Designing a minibinder against a dirigent protein from Pentapetalae

Target sequence: MMADDPLTEGPDPNSKPVGRAQGIYGSAGQNELALIMAMNFDFTDGIYNGSCISLLGKNPAMNPVREMPIVGGTGLFRFARGYAIAQTYWLDVTTGDAIVGYNVTVAH

Starting binder: NHVVYDEQGNIKMAIINIYERVHDRRVVYRMLKLIAKYFDSPGVNALIAAYEQGRPDDVPFDNDEFRRLMARYPALKAQQ

Backbone model:
């Protein structure tokens, strides 16, 4: 599956866009919805404009809060490593629309 | 948000809050199927059937109830 989703500053539907989450994911596991995710957080506005953070790892999507590694970045995030804590803030079960928040900590 | 820069102008450390606006009914369908393995609910079963017929909008479901089922899911699975 392919993703190309807006990234915003806050969870509110009218929040300022700051970039896009672009990547791929596949489902693994028989008794778990464990996504294997390769995602780029590509910043197109704000103080990180022109830079990218890259995430690669297991996303146990049935958990309301989950952690995934940051494996690198480009531009301002050159040499970065870290993690993202993902939290589903809102989900519409019939439309498949969701707001997923990421608290990203990176360092080098 | 918190940002510290190195001498070369790269980010040495940052804490960043960002939000992804997702749309993926396939993921939701998989969530429903997993819930149904451990929790027998006519509402969940009806929504699964609607998804399989390509008509999930025909079966309203309370998003707060779904959120509560998702929060309970790890405990329900562990009891099996």
């Amino acid at each position: 599956m392919m993703a190309d989703d807006p990234l915003t500053e806050g969870p509110d539907p009218n929040s300022k866009p700051v970039g896009r989450a672009q990547g791929i994911y596949g489902s693994a596991g028989q008794n778990e919805l464990a996504l294997i995710m390769a995602m780029n957080f590509d910043f197109t506005d704000g103080i990180y404009n022109g830079s990218c953070i890259s995430l690669l790892g297991k996303n146990p999507a049935m958990n309301p809060v989950r952690e995934m590694p940051i494996v690198g970045g480009t531009g301002l995030f050159r040499f970065a490593r870290g993690y993202a804590i993902a939290q589903t803030y809102w989900l519409d079960v019939t439309t498949g629309d969701a707001i997923v928040g990421y608290n990203v900590t990176v360092a080098h | 948000n918190h940002v510290v820069y190195d001498e070369q102008g790269n980010i040495k450390m940052a804490i960043i809050n960002i939000y992804e606006r997702v749309h993926d009914r396939r993921v939701v369908y998989r969530m429903l199927k997993l819930i149904a393995k451990y929790f027998d609910s006519p509402g969940v079963n009806a929504l699964i059937a609607a998804y399989e017929q390509g008509r999930p909008d025909d079966v309203p479901f309370d998003n707060d109830e779904f959120r509560r089922l998702m929060a309970r899911y790890p405990a329900l699975k562990a009891q099996q």

All structures and outcomes here are computed predictions, and real binding may differ.

The first round applies Asp6Trp and Arg25His to the starting binder, which serves as the template. Asp6, in a loop, hydrogen-bonds to target His108, while Arg25, in the first helix, bonds to the backbone of target Thr94 and Thr95. Next to the template, the variant is predicted to bind far worse. The model cannot place it reliably, so the contacts offer no explanation.

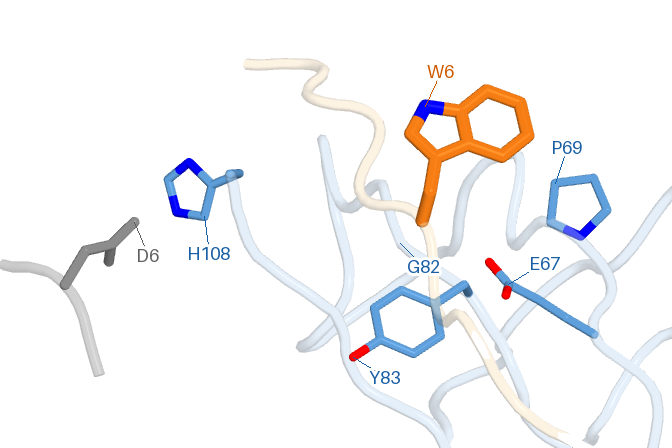
Asp6Trp, overlaid on the template's pose, near target Tyr83 and His108, with the old side chain gray, the new one orange and target residues blue. Each close-up shows one of several predicted models, with close polar atoms joined by dashes; the text counts only contacts that most of the models share.

Round two tries Ile11Met and Ile15Ser. The loop residue Ile11 rests against target Tyr48, Leu76 and Phe77; Ile15, in the second strand, only grazes target residues 103 to 105. The swaps produce essentially unaltered predicted binding. Met11 keeps against Leu76 and Phe77, perhaps enough nonpolar contact, and Ser15 remains peripheral. The template stays.

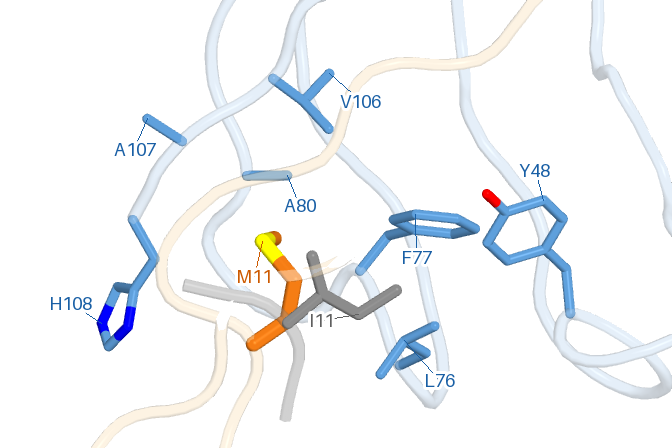
Ile11Met beside target Tyr48, Leu76 and Phe77.

Next come Gly9Ala, at a loop position skimming target Leu76, and Lys37Ala, which removes a first-helix hydrogen bond to target Asn31. They render the binder far less potent in the prediction. The pose shifts, and the binder's bonds to target Arg78 and His108 disappear. The loop may need glycine's backbone freedom, though this pair cannot separate the swaps.

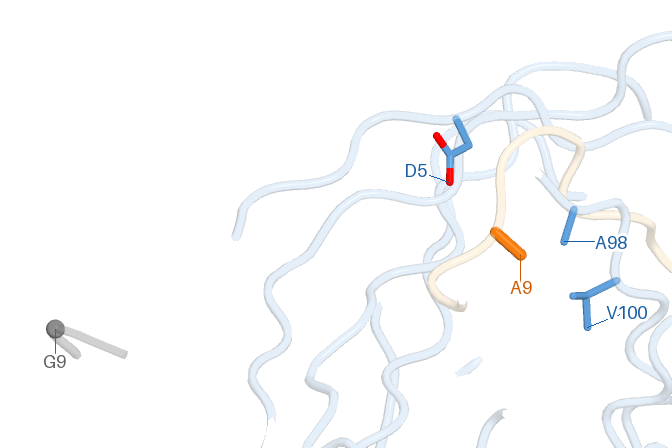
Gly9Ala near target Asp5, Ala98 and Val100, with the old binder overlaid on the new pose.

Round four combines Asn10Ile and Ile18Leu. Asn10, in the loop, hydrogen-bonds to target Arg78, and Ile18, in the second strand, nestles against target Leu7, Phe41 and Phe43. Relative to the template, the variant is expected to bind worse. Leu18 keeps the same partners, but Ile10 finds none and binder Ile11 leaves target Leu76. A disturbed loop is a plausible cause.

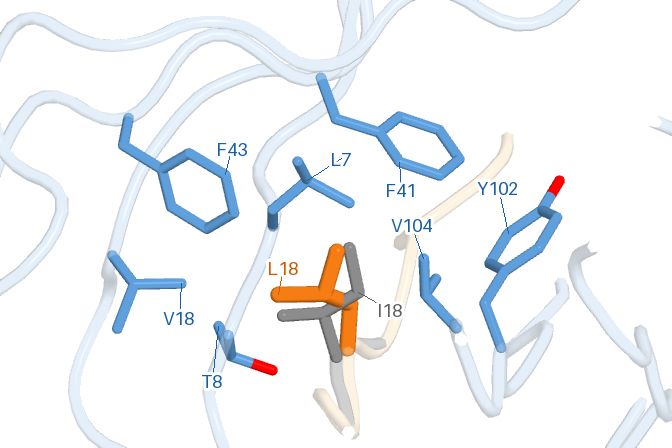
Ile18Leu among target Leu7, Phe41 and Phe43.

Ile15Asn revisits the peripheral strand position, alongside Leu32Ile, where the first helix meets target Val93. Next to the template, this variant is predicted to bind about equally well. Asn15 gains hydrogen bonds to target Asn103 and Thr105, while Ile32 draws back from Val93. Exposed hydrogen bonds compete with water and may add little, so the template is unchanged.

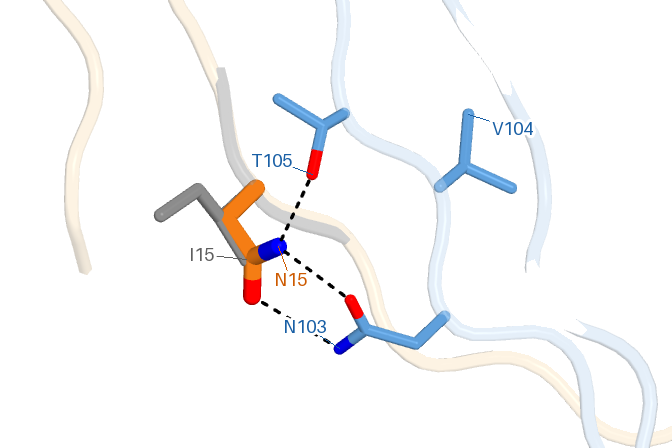
Ile15Asn beside target Asn103, Val104 and Thr105.

Round six introduces Arg21Pro and Asp57Glu. Arg21, in the second strand, hydrogen-bonds to target Pro6, Thr8 and Asp12; the loop residue Asp57 brushes target Thr94. The result is tighter predicted binding, and both swaps enter the template. Pro21 gives up those bonds but stays against Pro6, binder Ile16 reaches target Phe43, and Glu57 remains marginal. Proline's ring may hold the strand in a suitable shape, although its effect is not isolated.

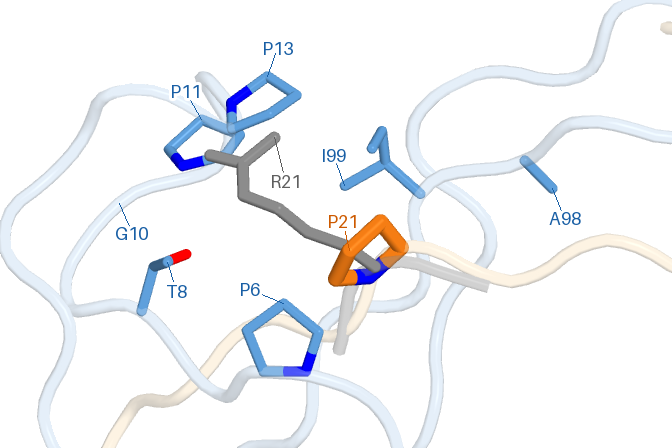
Arg21Pro near target Pro6, Thr8, Pro13 and Ile99.

Asn63Gln and Pro74Gln both alter the third helix. Asn63 lies against target Asp92 and bonds to the backbone of target Val93, whereas Pro74 has no lasting partner. The swaps render the binder more potent in the model, and both are carried forward. Gln63 adds a hydrogen bond to Asp92, while Gln74 bonds to the backbone of target Met62 and touches target Pro64. Longer polar reach may help, as may removing a helical proline.

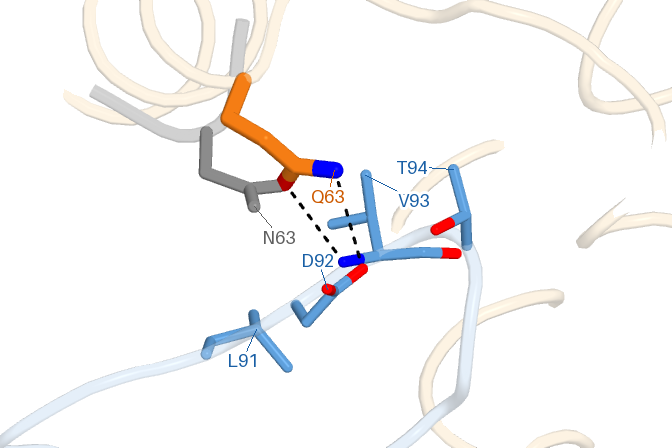
Asn63Gln beside target Asp92, Val93 and Thr94.

Round eight tests Lys12Arg and Arg30Gln. Lys12, in the second strand, pairs backbones with target His108; Arg30, in the first helix, bonds to target Ser27 and leans on target Leu33. Relative to the template, predicted binding is about the same. The backbone pairing survives and Gln30 keeps both partners, which probably explains why. Neither swap is kept.

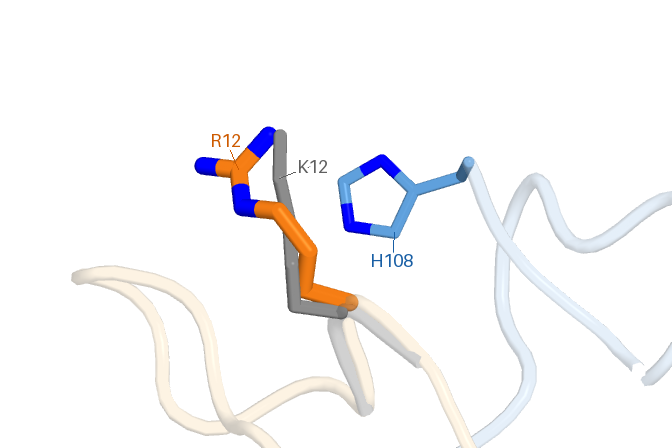
Lys12Arg next to target His108.

Tyr19Arg and His23Glu both change the second strand. Tyr19 lies across target Glu9, Gly10, Pro11, Ile99 and Gly101, and His23 hydrogen-bonds to target Asp97 and the backbone of target Thr95. Next to the template, the variant is computed to bind far worse. Both positions lose these contacts, with Arg19 hardly engaging and Glu23 meeting target Met1 instead. Losing a flat ring and offering an acid to Asp97 could each contribute.

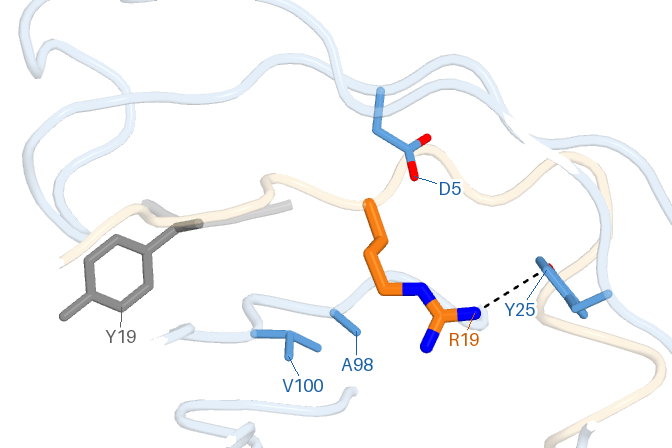
Tyr19Arg near target Asp5, Tyr25 and Val100, with the old binder overlaid on the new pose.

Round ten pairs Lys37Ala, again removing the bond to target Asn31, with Gln63Met, at the glutamine bonded to target Asp92 and Val93. They produce little change in predicted binding, and the template stands. Met63 still lies against both residues, perhaps offsetting the lost bonds. Since Ala37 is tolerated here, Gly9Ala becomes the likelier cause of round three's drop.

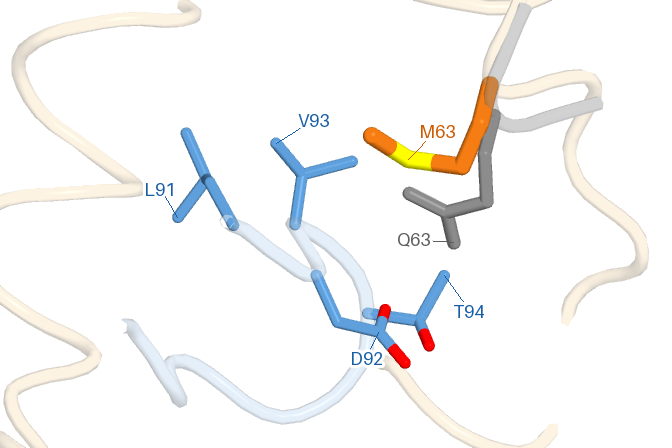
Gln63Met beside target Asp92 and Val93.

Glu20Gln is tried with Arg30Gln. Glu20, in the second strand, bonds to target Tyr102 but sits near the like charge of target Asp5; Arg30 touches target Ser27 and Leu33. The swaps leave the binder neither more nor less potent in the prediction and are set aside. Gln20 replaces the repulsion with a hydrogen bond to Asp5, while Gln30 loses Ser27. Either the effects cancel or both are small.

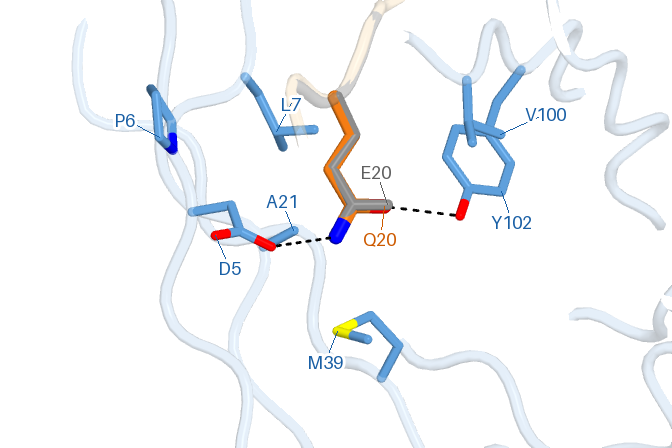
Glu20Gln among target Asp5, Ala21 and Tyr102.

Round twelve brings Arg25Thr and Glu57Gln. Arg25 bonds to the backbone of target Thr95, and Glu57 grazes target Thr94. Relative to the template, the variant is expected to bind about the same, so the template remains. Thr25 loses the bond, while Gln57 settles against Thr95. Arginine thus seems dispensable at position 25.

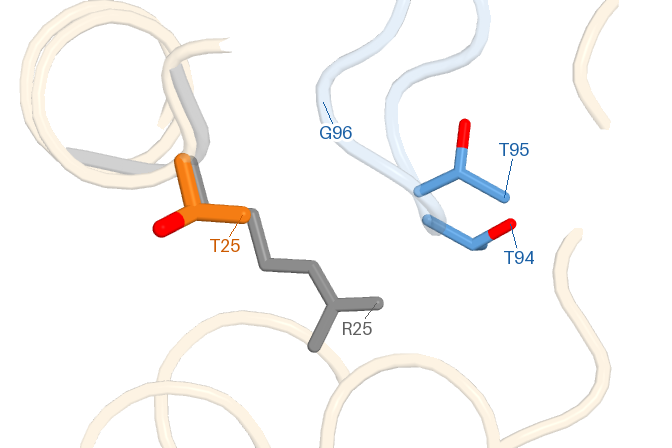
Arg25Thr near target Thr94, Thr95 and Gly96.

Met13Gln changes a second-strand residue touching target Ala107, and Arg67Ala shortens a third-helix residue with no stable partner. Next to the template, the variant is predicted to bind equally well and is not adopted. Gln13 makes only faint contact and Ala67 no lasting one, suggesting that neither original side chain contributes much.

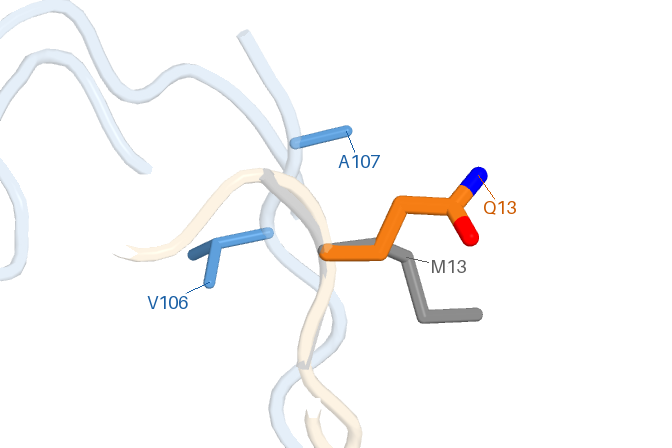
Met13Gln beside target Val106 and Ala107.

Round fourteen combines Asn17Ser and Gln63Phe. Asn17, in the second strand, hydrogen-bonds to target Asn103, and Gln63 to target Asp92 and Val93. This pair produces weaker predicted binding. Ser17 keeps its bond, while Phe63 touches its neighbors without bonding. Methionine lost the same bonds harmlessly, so the ring's rigid bulk, or serine's weaker preference for strands, may be responsible.

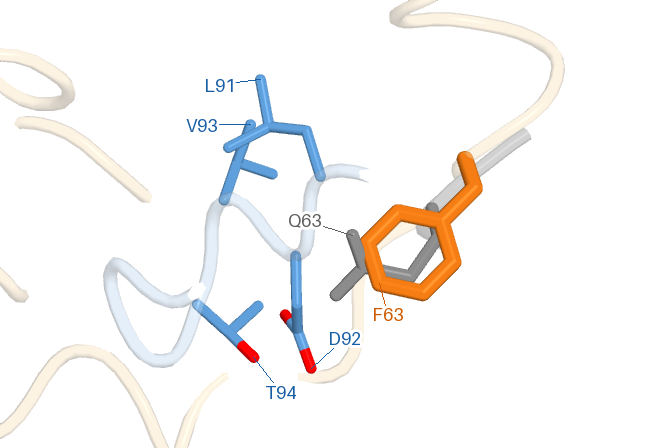
Gln63Phe beside target Asp92, Val93 and Thr94.

Ile18Phe enlarges the residue facing target Leu7, Phe41 and Phe43, while Arg30Ser shortens the one touching target Ser27 and Leu33. Modelled potency is about unchanged, as is the template. Phe18 additionally reaches target Tyr102 and Val104, and Ser30 retains only Leu33. The hydrophobic patch apparently has room for a ring, without a clear reward.

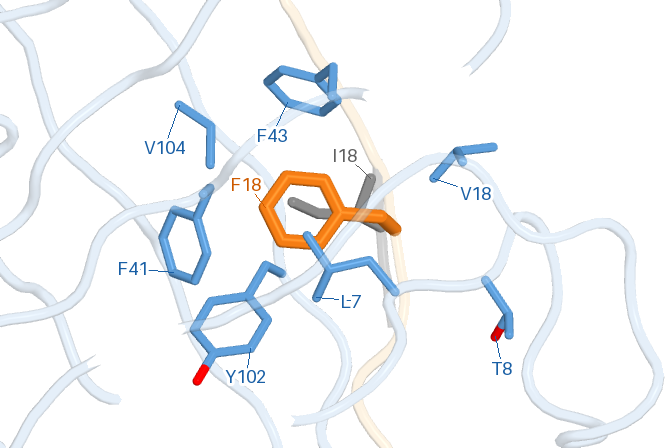
Ile18Phe among target Leu7, Phe41, Phe43, Tyr102 and Val104.

Round sixteen tests Lys12Thr and Ile35Phe. Lys12 pairs backbones with target His108, and Ile35, in the first helix, touches target Met62. Relative to the template, the variant is predicted to bind worse. Both contacts persist, but binder residues 6, 10 and 11 lose hydrogen bonds. Similar losses were tolerated in round two, so the cause is uncertain.

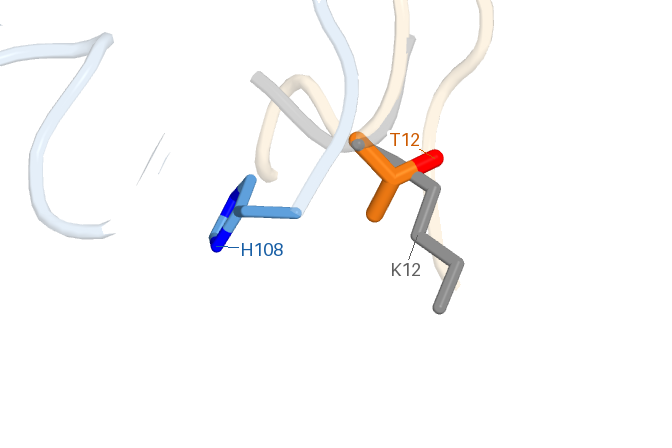
Lys12Thr next to target His108.

His23Leu replaces the histidine bonded to target Thr95 and Asp97, and Leu47Tyr alters a second-helix residue resting on target Val93. Next to the template, the variant is expected to bind far worse. Leu23 touches target Gly96 and Asp97 but cannot supply histidine's bonds, and Tyr47 scarcely reaches Val93. Either lost polar pairing or a poorly fitting ring could account for it.

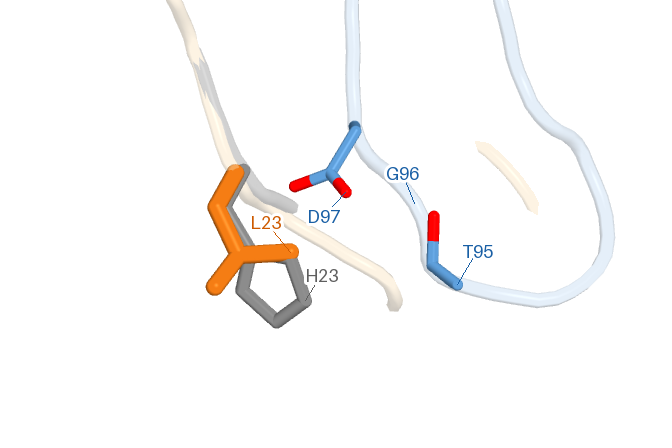
His23Leu beside target Thr95, Gly96 and Asp97.

The best design carries Arg21Pro, Asp57Glu, Asn63Gln and Pro74Gln, and is predicted to bind far better than the start, with a confidently modelled interface.

Final binder: NHVVYDEQGNIKMAIINIYEPVHDRRVVYRMLKLIAKYFDSPGVNALIAAYEQGRPEDVPFDQDEFRRLMARYQALKAQQ

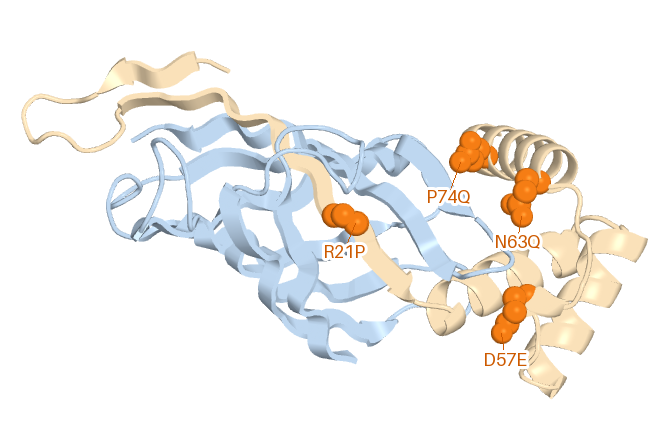
The final complex, with the target pale blue, the binder pale orange and the changed side chains as orange spheres.

The predictions favor a binder strand that pairs its backbone with target residues 96 to 108. Binder positions 11, 16 and 18 suit hydrophobic side chains, facing target Leu7, Phe41, Phe43, Tyr48, Leu76 and Phe77. The best design also has a flat ring at 19, proline at 21 and a hydrogen-bonding histidine at 23. Its helices cover target Met62 and Val93 with nonpolar residues, including Leu47, while glutamines at 63 and 74 reach target Asp92 and the Met62 backbone.

Binder positions 13, 15, 30, 37 and 67 appear forgiving, and extra contacts alone do not ensure better predicted binding. The predictions argue against replacing binder Gly9, Tyr19 or His23, and against new aromatic bulk at 6, 35, 47 or 63, though each of these warnings rests on paired swaps.